Biochemist: This site on superoxide dismutase is a stretch of helices where greasy side chains lie among charged and polar ones. How does a minibinder cover the former while accommodating the latter?

The target sequence is MTGPTPAAAELVQRAAGVIAAKHRGDLAGAEELLAAFPSEQARTLGFYLLAELALGLVRAGSGQSMDEVVRELSLLVATSAGQPPPGGS

The starting binder is SRIEEVVKYLAKMSPEEREQLMKALEKLLREKGEELSELQKAFIIAFLSILYAFDGEELKKFLQQ

Here is the predicted structure of the unmutated complex.
């Protein structure tokens, strides 16, 4: 995982910083970091590489299919939001 | 690839559904992040990262490869 250039590594660190700020509830900090990307291309590259790193860690640890991941995430989202919207589900 | 699988899933959604998913994942990470396993957090980070990397048109272009 040391293949990216120093500039690309900085973009990944910035993208990770956005996610970390969101995790802390620091919305202003996350907005600041998003605004600090030098271009839309730089933002896309940083987050693309971060996604590759995260999925690499998942593959090493889980063996789950994408369908299983989606179902688990959907359940977690529904549970954190409470009950389905009024009118059914 | 694994990213291609996530992009395929997200590309099926409308722009409104993707925004709702993004907000829901951010809320989940913020409010229950300490209760999530490292594996669950990695999946959430991957989905959010792709949502931040691409809009709907870019998702479709990515799949055309």
């Amino acid at each position: 995982m040391t293949g990216p250039t120093p500039a690309a590594a900085e973009l990944v660190q910035r993208a990770a910083g956005v996610i970390a700020a969101k995790h802390r509830g620091d919305l202003a900090g996350a907005e600041e970091l998003l605004a600090a990307f030098p271009s839309e291309q730089a933002r896309t590259l940083g987050f693309y590489l971060l996604a590759e790193l995260a999925l690499g860690l998942v593959r090493a640890g889980s063996g789950q299919s994408m369908d299983e991941v989606v179902r688990e995430l959907s359940l977690l989202v529904a549970t954190s939001a409470g009950q389905p919207p009024p009118g059914g589900s | 690839s694994r990213i291609e699988e996530v992009v395929k899933y997200l590309a099926k959604m409308s722009p409104e559904e993707r925004e709702q998913l993004m907000k829901a994942l951010e809320k989940l990470l913020r409010e229950k992040g300490e209760e999530l396993s490292e594996l669950q957090k990695a999946f959430i980070i991957a989905f959010l990262s792709i949502l931040y990397a691409f809009d709907g048109e870019e998702l479709k272009k990515f799949l055309q490869q």

Structural biologist: We can judge each candidate against the template, meaning the best design so far. All structures and binding outcomes here are computed predictions, not experimental measurements.

Biochemist: Would the binder's F54N variant be preferred over the template for engaging the target?

Structural biologist: No, the template is predicted to bind better. Its loop residue Phe54 rests against the target's Thr44 and Tyr48, whereas the candidate cannot be placed reliably. A small polar amide probably cannot replace the ring's packing.

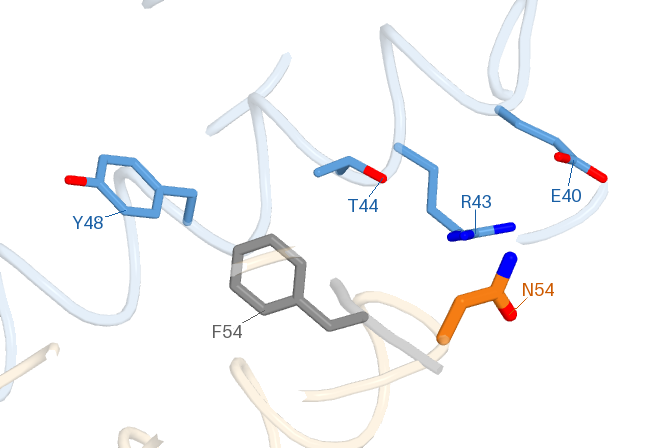
F54N is overlaid on the template's pose near target Thr44 and Tyr48, with the old side chain gray, the new one orange and target residues blue. In every panel, a dashed line is a polar contact in that particular model; the description keeps to bonds found in a majority of the models.

Biochemist: How would I50W alter the interaction?

Structural biologist: It is expected to weaken it. Ile50, in the binder's third helix, meets target Ala51. With tryptophan no dependable bound arrangement emerges, which suggests that the indole is too bulky here.

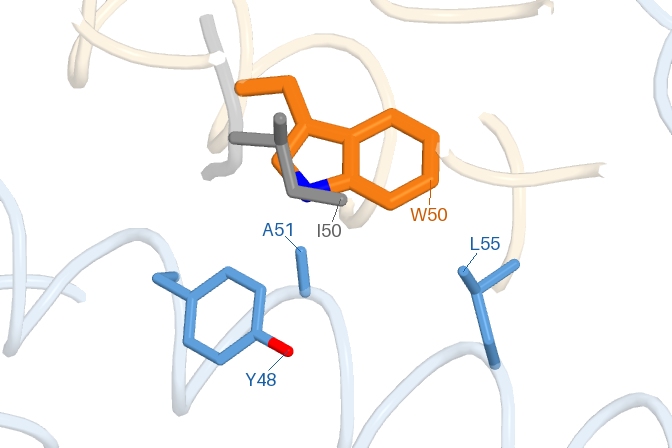
I50W is shown beside target Tyr48, Ala51 and Leu55.

Biochemist: Compare R2I with the template: which is modelled to bind more tightly?

Structural biologist: The template is. Arg2, in the binder's first helix, lies against target Leu55. Isoleucine might seem a natural partner for leucine, but the candidate's placement is uncertain, so contacts cannot explain the loss.

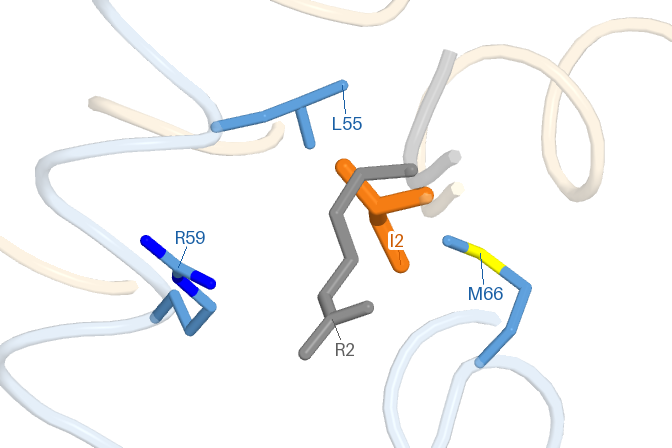
R2I is overlaid on the template's pose near target Leu55, Arg59 and Met66.

Biochemist: Give me a call on L29K: keep, cut, or indifferent?

Structural biologist: Cut; predicted binding worsens. Leu29, in the binder's second helix, touches target His23 and shares a backbone hydrogen bond with it. The lysine candidate has no trustworthy pose, perhaps because a charge suits this contact less than a hydrocarbon does.

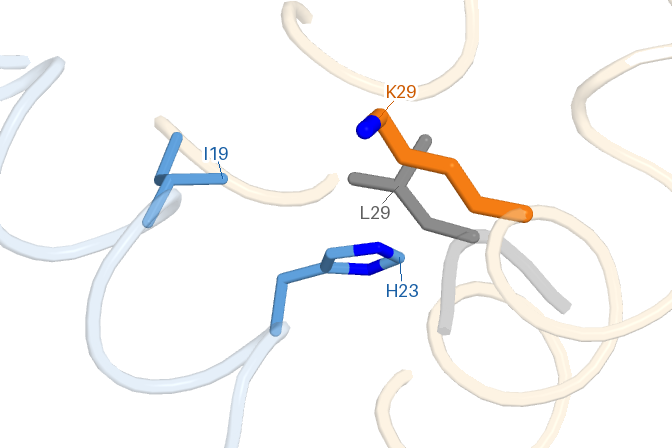
L29K appears with target Ile19 and His23.

Biochemist: Would A46L be preferred over the template?

Structural biologist: No, neither is predicted to bind better. Ala46 in the binder's third helix touches target Leu55, and leucine reaches Ala51 as well. Elsewhere, contacts both form and disappear, so the larger group seems to fit without net benefit.

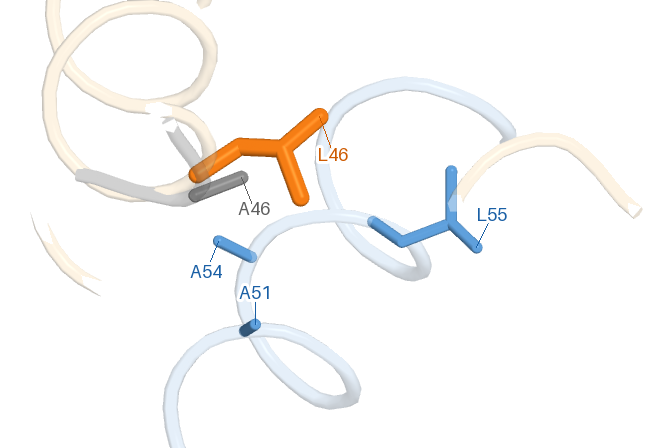
A46L is drawn with target Ala51, Ala54 and Leu55.

Biochemist: What would Y9D do to the interaction?

Structural biologist: Weaken it, according to the prediction. Tyr9 in the binder's first helix covers target Val70, and with aspartate the binding geometry becomes uncertain. A short carboxylate is presumably a poor cover for a nonpolar side chain.

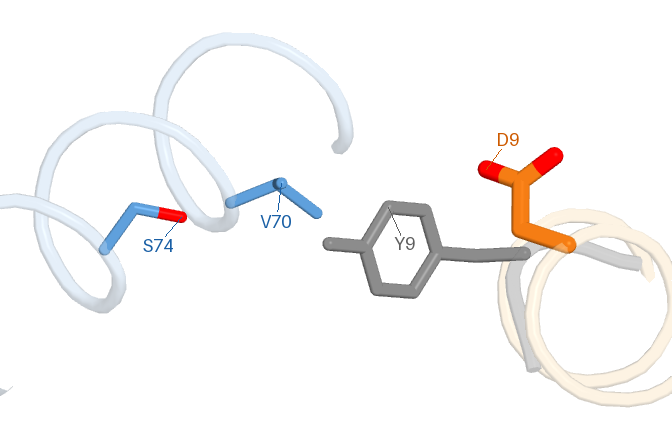
Y9D is overlaid on the template's pose near target Val70 and Ser74.

Biochemist: Between R2S and the template, which is expected to bind more tightly?

Structural biologist: Neither; they look equivalent. Serine retains the contact that binder Arg2 makes with target Leu55, although contacts elsewhere with target Met66 and Ser80 drop out. Arginine's charge and length appear dispensable in this template.

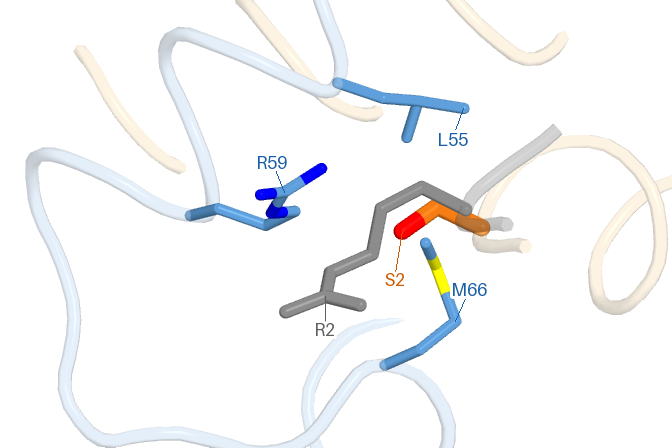
R2S is shown with target Leu55, Arg59 and Met66.

Biochemist: Keep, cut, or indifferent on F62N?

Structural biologist: Indifferent; computed binding is flat. Phe62, in the binder's fourth helix, leans on target Tyr48, while asparagine makes no lasting contact. Binder Phe54 touches the same tyrosine and does not tolerate this substitution, so a contact alone says little about a residue's importance.

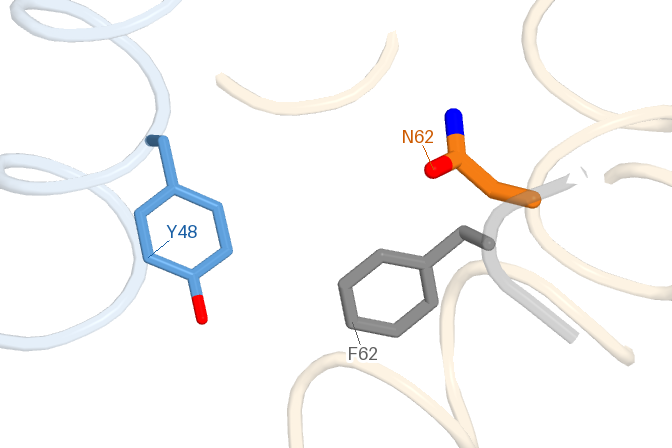
F62N appears beside target Tyr48.

Biochemist: Would R2M be favored over the template?

Structural biologist: No, the predictions are about level. Methionine keeps the contact with target Leu55 and adds Arg59. Since arginine, serine and methionine all serve, isoleucine's difficulty may be its branching close to the backbone.

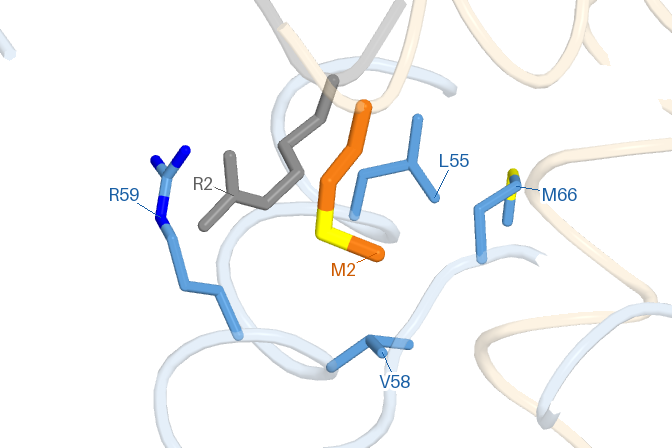
R2M is drawn with target Leu55, Val58, Arg59 and Met66.

Biochemist: How would F43I affect the interaction?

Structural biologist: It is predicted to strengthen it greatly, and this candidate becomes the template. Phe43, in the binder's third helix, contacts target Val58 and Val69. Isoleucine keeps both and adds Glu72 and Leu73. Nearby, binder Ile44 shifts from target Leu73 to Leu76, and binder Leu25 meets Leu73. My inference is that the smaller side chain lets the helices nest more snugly.

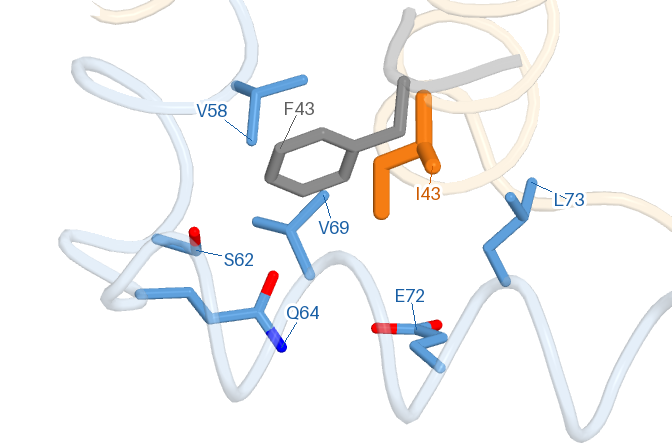
F43I is shown among target Val58, Val69, Glu72 and Leu73.

Biochemist: Compare S49K with this template: which is modelled to bind more tightly?

Structural biologist: The template, by a wide margin. Ser49, in the binder's third helix, sits against target Phe47, Leu50 and Ala51. Lysine yields no reliable complex, probably because it forces a long, charged group into a tight nonpolar space.

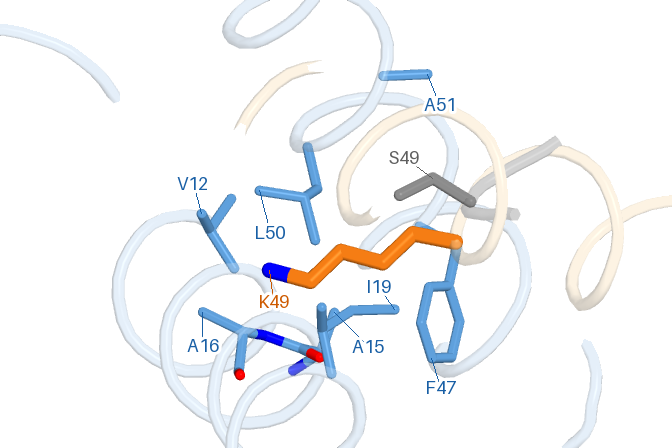
S49K is overlaid on the template's pose near target Ile19, Phe47, Leu50 and Ala51.

Biochemist: What is your call on D55P?

Structural biologist: Keep; predicted binding improves, so it joins F43I in the template. Asp55, in a binder loop, has no persistent target contact, and proline only grazes target Arg43. That hardly explains the gain. Proline may instead stiffen the loop beside binder Phe54.

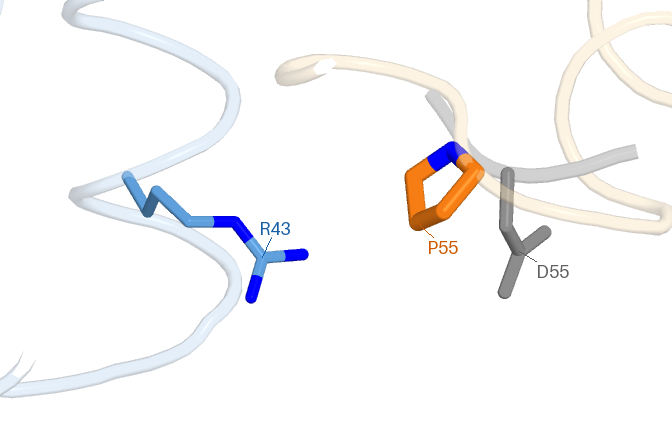
D55P appears next to target Arg43.

Biochemist: Would R30Y be preferred for engaging the target?

Structural biologist: No, it is expected to bind about as well as the template. Arg30 in the binder's second helix touches Gly25 in a target loop. Tyrosine also reaches target Arg24, but that extra contact brings no evident advantage.

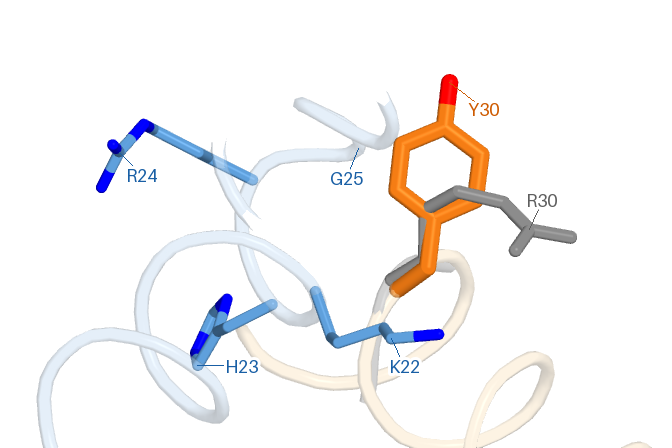
R30Y is drawn with target Arg24 and Gly25.

Biochemist: How would G33T alter the interaction?

Structural biologist: It likely wouldn't, going by the prediction. Gly33 in the binder's second helix just brushes target His23, while threonine presses against it and forms a hydrogen bond. That bond may only repay the cost of shedding water.

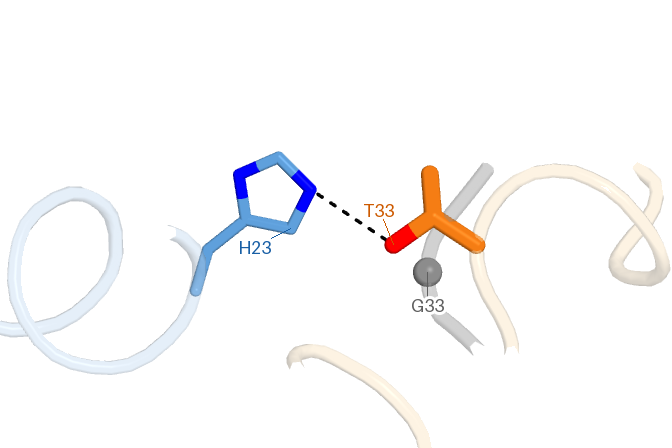
G33T is shown beside target His23.

Biochemist: Which is predicted to hold the target more tightly, E26Q or the template?

Structural biologist: The template. Glu26, in the binder's second helix, forms a salt bridge with target Lys22. Glutamine still touches the lysine but loses the charge pairing, and binder Arg30 leaves target Gly25. The two side chains are similar in shape, so the charge is probably what matters.

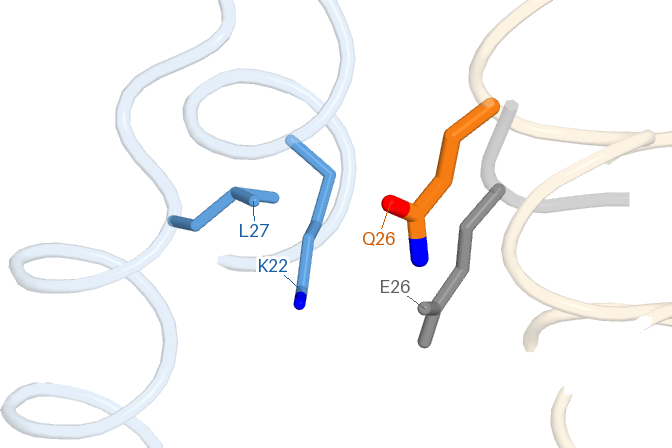
E26Q appears with target Lys22 and Leu27.

Biochemist: And I3A: keep, cut, or indifferent?

Structural biologist: Keep; modelled binding improves, and the change enters the template. Ile3 in the binder's first helix contacts target Tyr48, Ala51, Glu52 and Leu55, and alanine retains only Tyr48 and Glu52. However, binder Ser1 now hydrogen bonds to both, and binder Arg2 to the backbone of target Gln64. Trimming the side chain seems to let the binder's tip settle against the target.

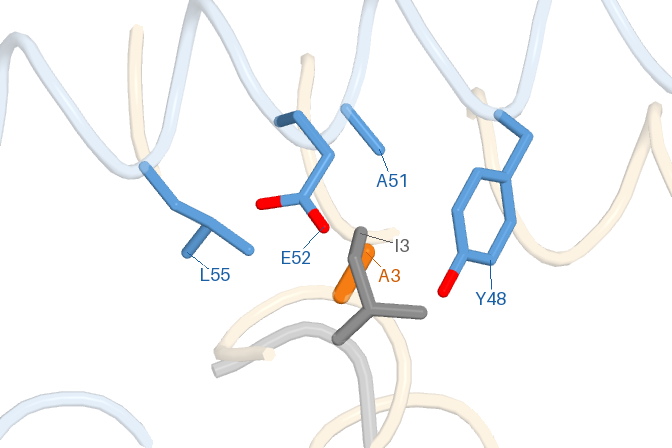
I3A is drawn with target Tyr48, Ala51, Glu52 and Leu55.

Biochemist: Would L39E be preferred over that template?

Structural biologist: No, the template is predicted to bind better. Leu39 in the binder's third helix meets target Val58 and Ser62, while glutamate keeps only Val58. Binder Arg2 also loses its hold on target Gln64 and Met66. Placing a carboxylate against valine is probably costly.

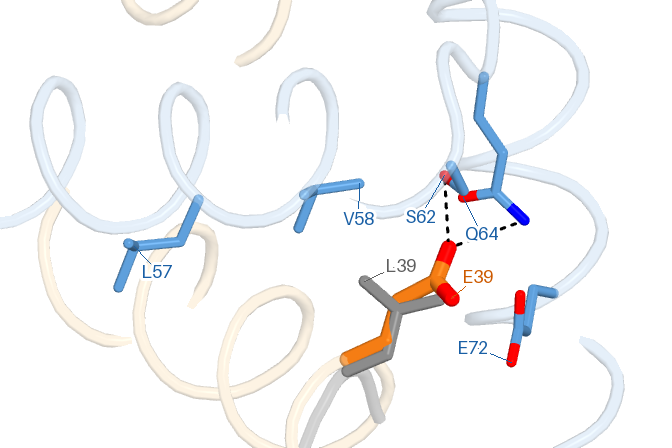
L39E is shown near target Val58, Ser62 and Glu72.

Biochemist: What would S49T do to the interaction?

Structural biologist: It is expected to weaken it sharply. Threonine keeps serine's contacts with target Phe47, Leu50 and Ala51 and adds Ile19, but binder Arg2 loses target Arg59, Gln64 and Met66. Taken with the lysine result, this suggests a space so tight that even an added methyl shifts the binder.

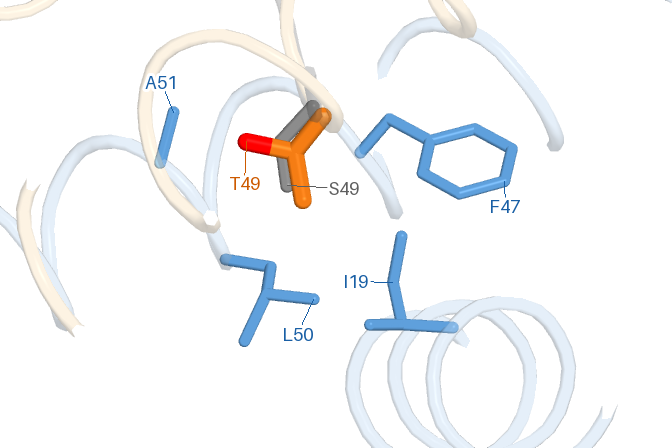
S49T appears among target Ile19, Phe47, Leu50 and Ala51.

Biochemist: Which candidate is best overall?

Structural biologist: The one carrying I3A, F43I and D55P. It is predicted to bind far better than the start, with a confidently modelled interface.

Its sequence is SRAEEVVKYLAKMSPEEREQLMKALEKLLREKGEELSELQKAIIIAFLSILYAFPGEELKKFLQQ

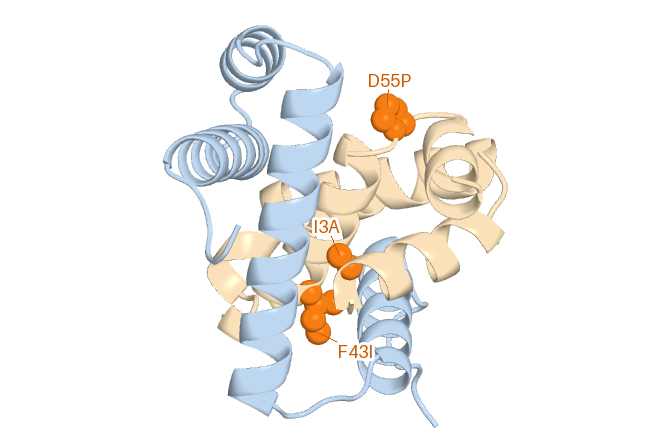
The final complex is shown with the target pale blue, the binder pale orange and side chains that differ from the start as orange spheres.

Biochemist: So what does this target want from a binder?

Structural biologist: The predictions favor a closely fitted, largely nonpolar third helix. On the binder, that means isoleucine at 43 against target Val58, Val69 and Leu73, leucine at 39, a side chain as small as serine at 49, and moderate bulk at 50. Around this core they favor binder Tyr9, Leu29 and Phe54 for packing, and a negative charge at 26 facing target Lys22. They also prefer a small residue at binder position 3 and proline at 55.

Binder positions 30, 33, 46 and 62 tolerate the changes considered, as does position 2 apart from isoleucine. The predictions argue against putting charged or small polar groups at the main greasy contacts, neutralizing the salt bridge and, most strongly, enlarging the binder's Ser49.